The target was the ribosomal protein S10 domain-containing protein from Dothideomycetes.

Target sequence: MSSFPLLFTLPPSSRHEIILYESSSKPSLKSLNKLLTSTIASSPNCAEFMAKHKSKDTVESIQEIRVHWSSEGRDRKMWPEYTVVTEENLTAVLEMLRIGVGRDVLEVKVGKAE

Starting nanobody, numbered sequentially along the chain: EVQLVESGGGLVQPGGSLRLSCAASGFTFSDDAEAWYRQAPGKGRELVAGIDFIGSPNYADSVKGRFTISRDNAKNTLYLQMNSLRPEDTAVYYCAAYDVGDGLGVIPIRYWGQGTLVTVSS

None of these binders was made or assayed, and all structures and effects on binding are computed predictions.

## Variant 1: I107A

The predicted effect of I107A was stronger binding. In the binder's CDR3, Ile107 had only grazed target Gln63, and alanine made similarly faint contact with target Ile62 and Gln63. These contacts did not explain the gain, although shedding a bulky, little-used side chain may have helped the loop settle. The variant became the running best.

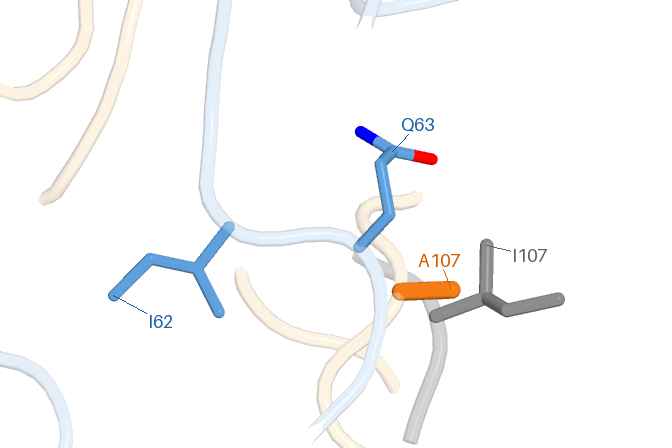
I107A, with the old side chain in gray, the new one in orange, and target Ile62 and Gln63 in blue. In every panel, a dashed line is a polar contact in that particular model; the text follows the consensus of the predictions, so the two can differ.

## Variant 2: D52K/P108Y

The D52K/P108Y variant lost much of its predicted affinity and was dropped. Binder Asp52, in CDR2, had formed a salt bridge with target Lys54 and rested against target Glu60, while CDR3 Pro108 had met target Gln63. The variant could not be placed reliably. Lysine may have turned the attraction to target Lys54 into repulsion, but the effects of the two mutations could not be separated.

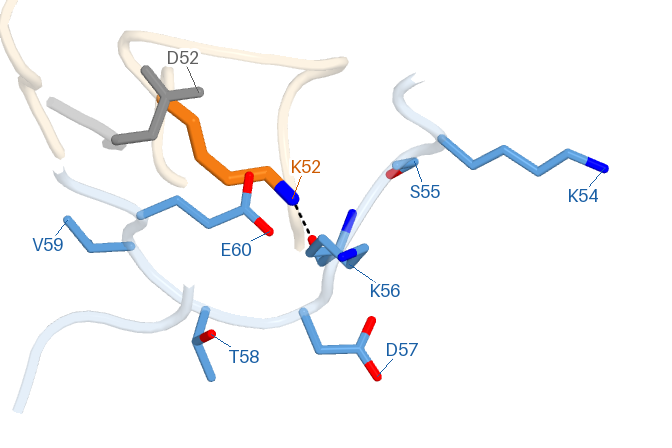
D52K beside the target stretch from Lys54 to Glu60.

## Variant 3: F53R

Taken alone, F53R was expected to bind far less tightly than the running best. Phe53 in CDR2 had nestled among target Thr37, Ile40, Glu60, Ser61, Ile62 and Val110, its backbone hydrogen-bonded to that of Glu60. With arginine, no dependable binding mode emerged, probably because burying a charge in this largely nonpolar site between helix and strands is costly. Phenylalanine was retained.

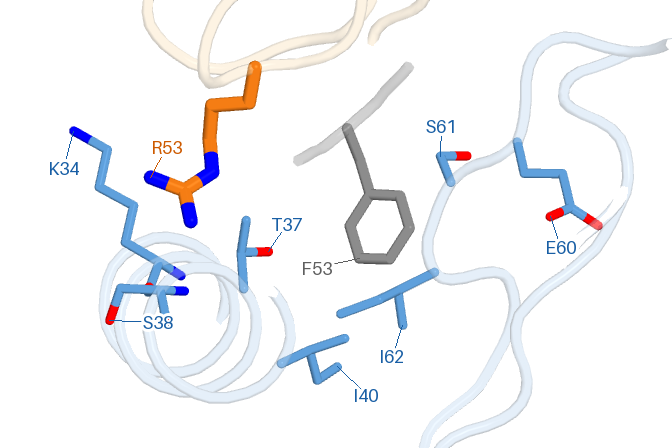
F53R laid onto the earlier design's pose, near target Thr37, Ile40, Glu60 and Ile62.

## Variant 4: I54P/L104I

When I54P/L104I was compared with the running best, its modelled binding was judged far worse. Ile54 in CDR2 had lain against target Ala41, Met50 and Lys54, whereas Leu104 in CDR3 had only brushed target Thr86. The variant had no well-defined position on the target. Proline could have cost hydrophobic contact and distorted CDR2, though its effect was not isolated. Neither mutation was kept.

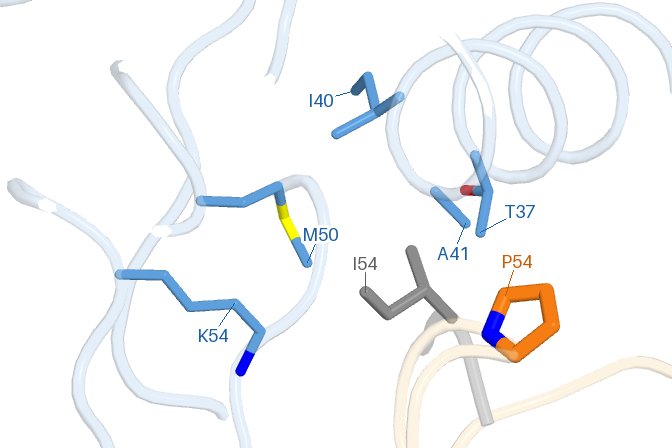
I54P with target Thr37, Ile40, Ala41, Met50 and Lys54.

## Variant 5: P108H

Adding P108H to the binder was predicted to weaken binding. Proline's contact with target Gln63 gave way to a marginal one between histidine and target Glu114, and binder Val106 left target Glu64 and Ile65. New CDR2 contacts with target Lys56, Asp57 and Val59 did not compensate. The compact, rigid proline may have held CDR3 in shape, and it stayed.

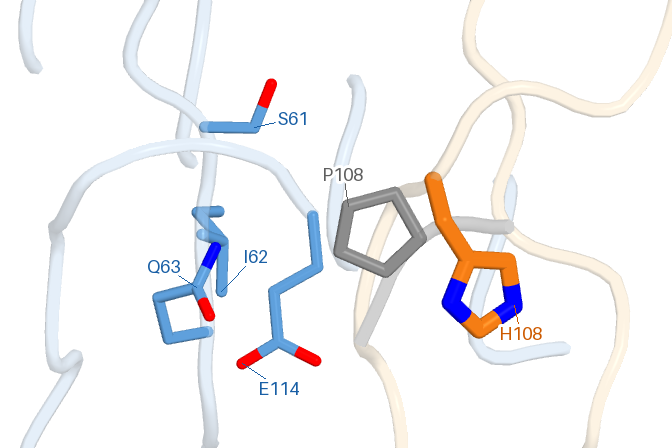
P108H near target Ser61, Ile62, Gln63 and Glu114.

## Variant 6: I51W

The computed effect of I51W was much weaker binding, and the mutation was discarded. Ile51 in CDR2 had scarcely reached target Val59, yet tryptophan left no credible complex. So slight a contact could not account for this. The large ring may instead have disturbed the nanobody's own packing beneath CDR2.

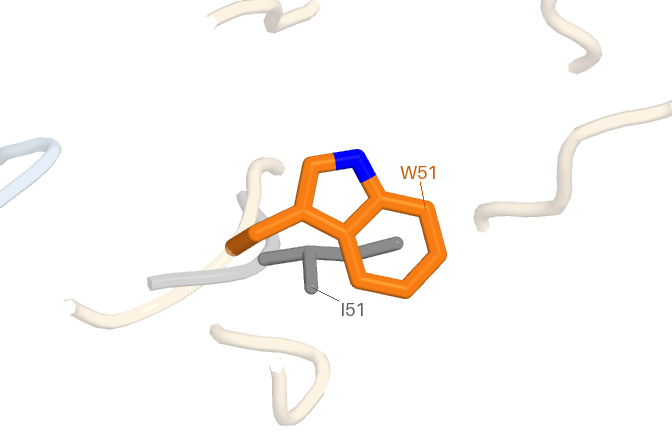
I51W, with no target residue close enough to be drawn.

## Variant 7: Y98L

The Y98L variant lost predicted affinity and was set aside. Tyr98 in CDR3 had leaned on target Ala113 and hydrogen-bonded to its backbone. Leucine kept the contact without the bond. Binder Arg110 gained a hydrogen bond to that same backbone, but binder Val106 lost contact with target Ile65. A broad aromatic side chain may suit the target's C-terminal end better than a smaller, branched one.

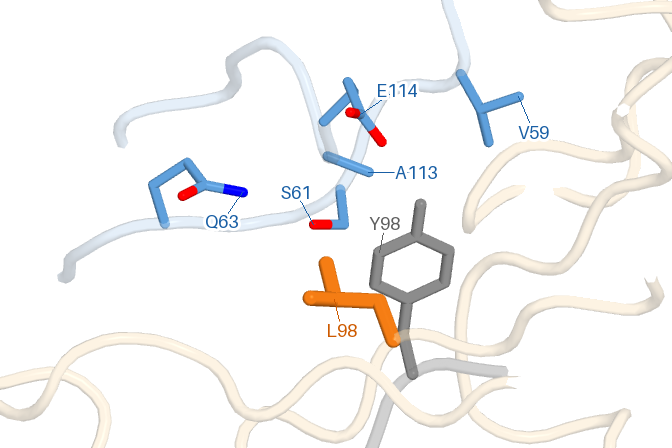
Y98L with target Val59, Ser61, Gln63, Ala113 and Glu114.

## Variant 8: D32H

On its own, D32H was predicted to bind less tightly than the running best. Asp32 in CDR1 had lightly touched target Ser61, whereas histidine found no lasting partner. Binder Tyr98 gained contact with target Val59, but binder Phe53 no longer packed against target Glu60, suggesting that the larger residue shifted the neighbouring loops. Aspartate was retained.

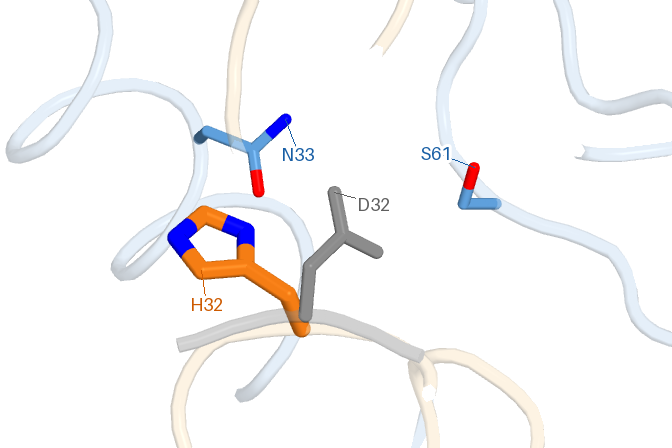
D32H near target Asn33 and Ser61.

## Variant 9: D52Y

Set against the running best, D52Y was judged worse in predicted binding. It removed the carboxylate through which binder Asp52 had paired with target Lys54, and the resulting complex was too uncertain for contacts to be assigned. An aromatic ring may have been too bulky for the space beside target Glu60. The mutation was not carried forward.

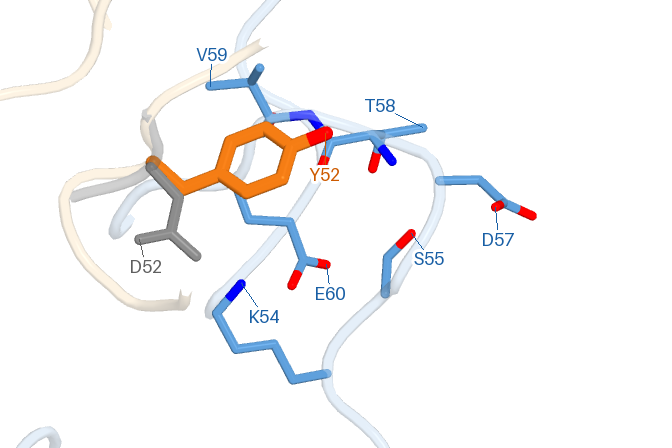
D52Y laid onto the earlier design's pose, beside target Lys54, Val59 and Glu60.

## Variant 10: R110S

Adding R110S was expected to leave binding about the same. Arg110 in CDR3 had rested on target Glu114, which the shorter serine hardly reached, and binder Phe53 also lost its packing against target Glu60. Despite their opposite charges, the arginine and target Glu114 had formed no salt bridge, and their contact apparently contributed little. The running best was unchanged.

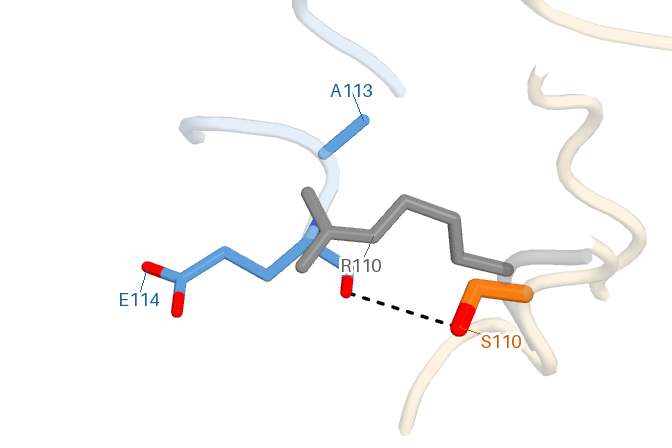
R110S beside target Ala113 and Glu114.

## Variant 11: Y98W

The modelled effect of Y98W was stronger binding. Binder Trp98 gave up tyrosine's hydrogen bond to the backbone of target Ala113 but lay against both that residue and target Glu114. Its wider ring plausibly outweighed this loss, along with the lost contacts of binder Val106 with target Ile65 and binder Pro108 with target Gln63. Together with the leucine result, this pointed to aromatic surface as the useful property. Y98W joined I107A in the running best.

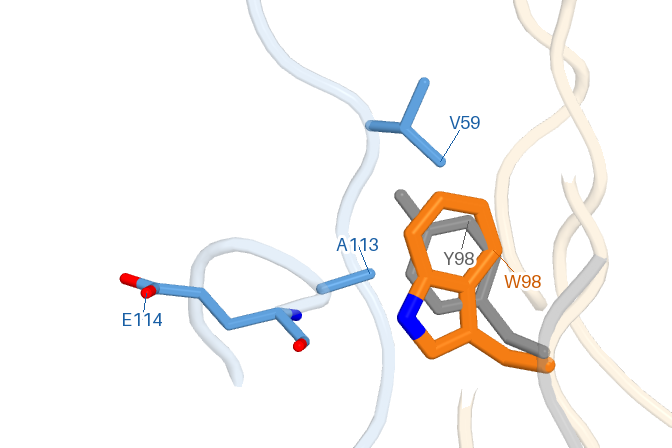
Y98W with target Val59, Ala113 and Glu114.

## Variant 12: D52N/L104G

The D52N/L104G variant gained predicted affinity. Binder Asn52 exchanged the salt bridge to target Lys54 for a hydrogen bond to target Glu60, and packed against both Glu60 and the adjacent Val59. Unlike aspartate, a neutral amide can donate a hydrogen bond and is not repelled by a nearby glutamate. In CDR3, Leu104 had skimmed target Thr86 and Glu88, and Gly104 skimmed target Leu29 and Glu87 instead. Glycine's flexibility may have allowed binder Ala107 its firmer contact with target Gln63. Neither mutation could be credited alone, and both were carried forward.

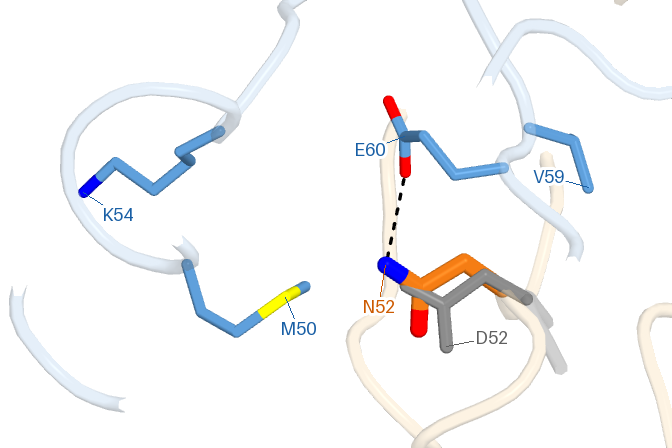
D52N among target Met50, Lys54, Val59 and Glu60.

## Variant 13: Y59G

Taken alone, Y59G was predicted to bind about as tightly as the running best. Both tyrosine and glycine at this CDR2 position made only glancing contact with target Lys56, so the ring seemed to add little to the interface. The mutation was not adopted.

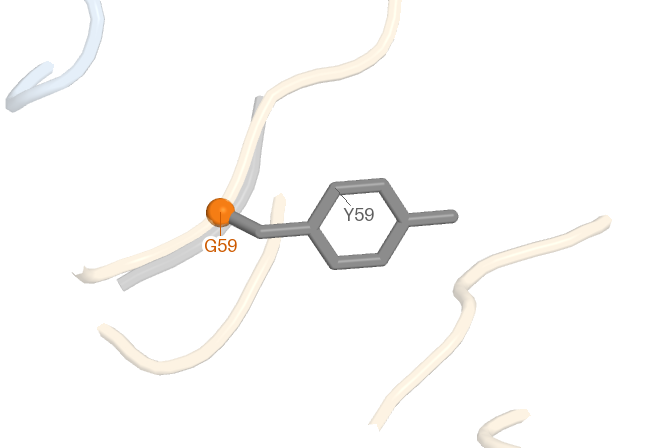
Y59G, with no target residue near enough to be shown.

## Variant 14: P108Y

P108Y was assessed against the running best, and its computed binding was judged worse. Binder Pro108 had by now settled against target Ser61. Tyrosine met target Gln63 instead, while binder Ala107 lost its contact with that residue. A new hydrogen bond from binder Trp98 to the backbone of target Glu114 did not make up the difference. As with histidine, a larger residue appeared to rearrange CDR3, and proline was kept.

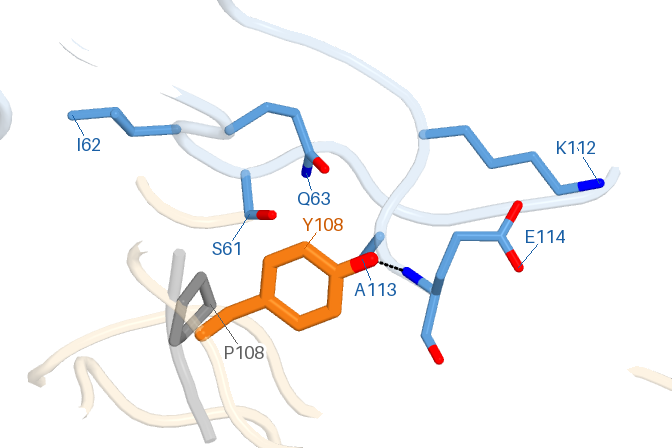
P108Y near target Ser61 to Gln63 and Lys112 to Glu114.

## Variant 15: N52L/V106M

Adding N52L/V106M was predicted to make binding far weaker, and both mutations were rejected. No reliable complex was obtained. Leucine's side chain could not reproduce the hydrogen bond from binder Asn52 to target Glu60, and the longer methionine may have crowded the place where CDR3 Val106 had met target Leu29, Glu64 and Ile65. Either change, or both, could have been responsible.

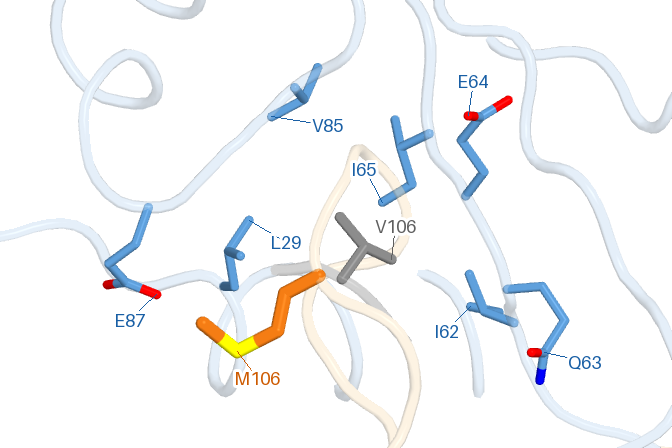
V106M laid onto the earlier design's pose, near target Leu29, Glu64 and Ile65.

## Variant 16: N52I/N58Y

The expected effect of N52I/N58Y was much weaker binding. In CDR2, Asn52 had hydrogen-bonded to target Glu60, and Asn58 to the backbone of target Ser55, Lys56 and Thr58. Without the two amides, the binder's placement became uncertain. Small polar side chains probably suit this loop and strand edge, although the loss could not be assigned to one position. Both asparagines stayed.

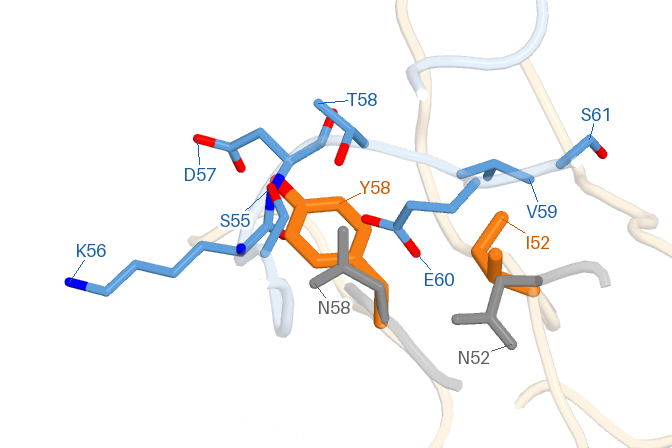
N58Y and N52I laid onto the earlier design's pose, along target Ser55 to Ser61.

## Variant 17: F53Y

The F53Y variant lost modelled affinity and was not kept. Binder Tyr53 preserved most of phenylalanine's contacts, including the backbone hydrogen bond with target Glu60, but lost target Met50. The hydrogen bonds from binder Asn52 to target Glu60 and from binder Asn58 to target Ser55 also disappeared. Even an added hydroxyl seemed to fit this nonpolar site poorly, perhaps nudging the rest of CDR2.

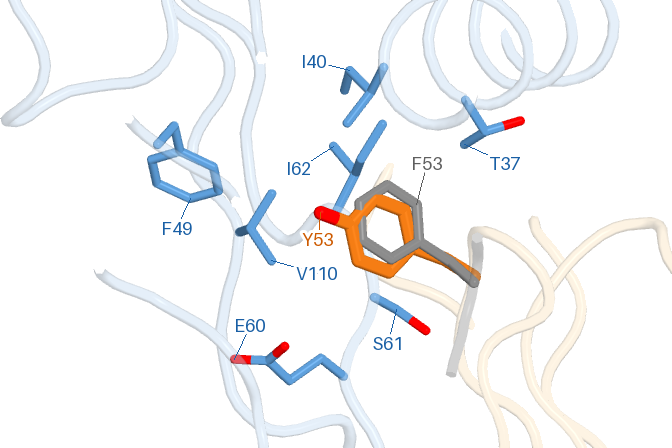
F53Y among target Thr37, Ile40, Phe49, Glu60, Ile62 and Val110.

## Variant 18: F53I/G104A

The F53I/G104A variant was predicted to bind far less tightly than the running best, and it yielded no trustworthy arrangement on the target. Isoleucine probably could not fill the space occupied by the ring of binder Phe53. Binder Gly104 had been only loosely in touch with target Leu29 and Glu87, but alanine could have restricted the loop, so the cause remained unresolved. Both mutations were dropped.

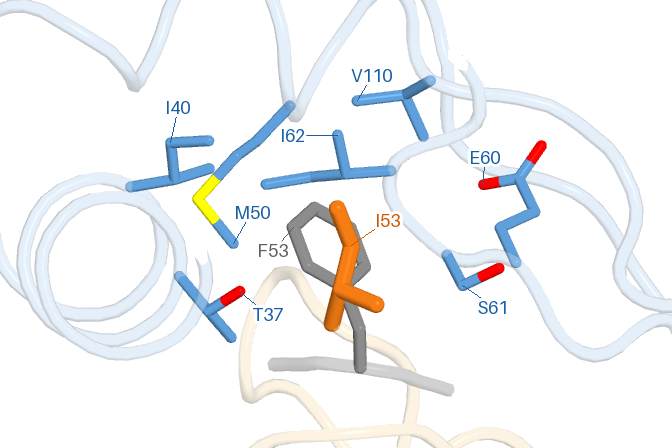
F53I with target Thr37, Ile40, Met50, Ile62 and Val110.

## Variant 19: A35V/V100Y

Compared with the running best, A35V/V100Y was judged worse in predicted binding. In CDR1, Val35 firmed up alanine's faint contact with target Val59. In CDR3, Val100 had rested on target Lys30, whereas tyrosine lay along target Ile62 to Ile65 and hydrogen-bonded to the Ile65 backbone. Binder Pro108 gained contact with target Gln63, but binder Ala107 lost it, and binder Val106 lost target Glu64. Tyrosine may have displaced its neighbours, though its effect was not isolated. Neither mutation was retained.

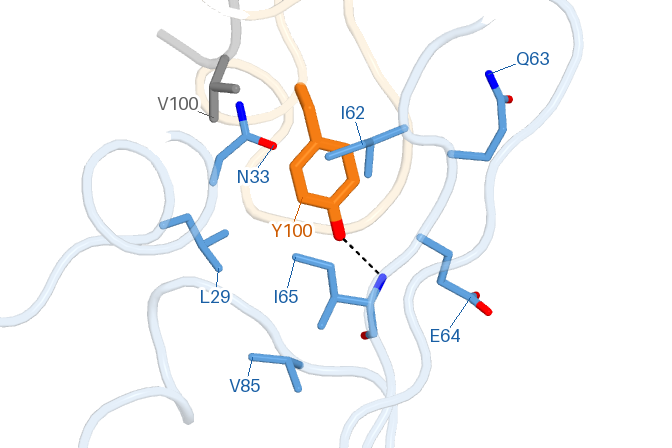
V100Y near target Leu29, Asn33, Ile62 to Ile65 and Val85.

## The final design and the target's preferences

The best design overall carried D52N/Y98W/L104G/I107A. It was predicted to bind far better than the starting nanobody, with a confidently modelled interface.

Final sequence: EVQLVESGGGLVQPGGSLRLSCAASGFTFSDDAEAWYRQAPGKGRELVAGINFIGSPNYADSVKGRFTISRDNAKNTLYLQMNSLRPEDTAVYYCAAWDVGDGGGVAPIRYWGQGTLVTVSS

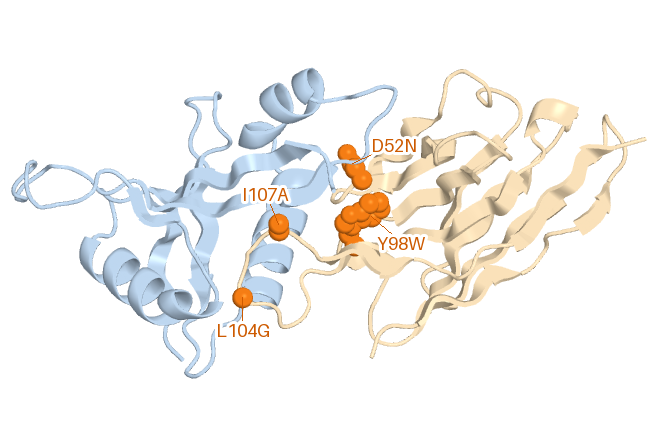
The whole final complex, with the target in pale blue, the binder in pale orange and the side chains that differ from the start as orange spheres.

The predictions favored an interface centred on the binder's CDR2. Phe53 suited the largely nonpolar site around target Ile40, Met50, Ile62 and Val110, with the binder's hydrophobic Ile54 alongside. Small polar residues were preferred at binder positions 52 and 58, where asparagines bonded to target Glu60 and the backbone of the preceding loop. The support for Asn52, Ile54 and Asn58, however, came from paired mutations.

In CDR3, the predictions favored a large aromatic residue at position 98, against target Val59 and Ala113, and compact residues further along: Gly104, followed by Val106, Ala107 and Pro108 lining the target strand from Ser61 to Ile65. In CDR1, Asp31 formed a salt bridge with target Lys34 and Asp32 a hydrogen bond with target Ser61. Binder Tyr59 and Arg110 could each be shortened with little predicted effect.

The binder changes to avoid were a charge or hydroxyl at position 53, bulky rings at 32, 51, 52 or 108, and a smaller aliphatic residue at 98. Variants that gained contacts while dislodging CDR3 residues from the target strand often fared worse, so added contact was not in itself a sign of better predicted binding.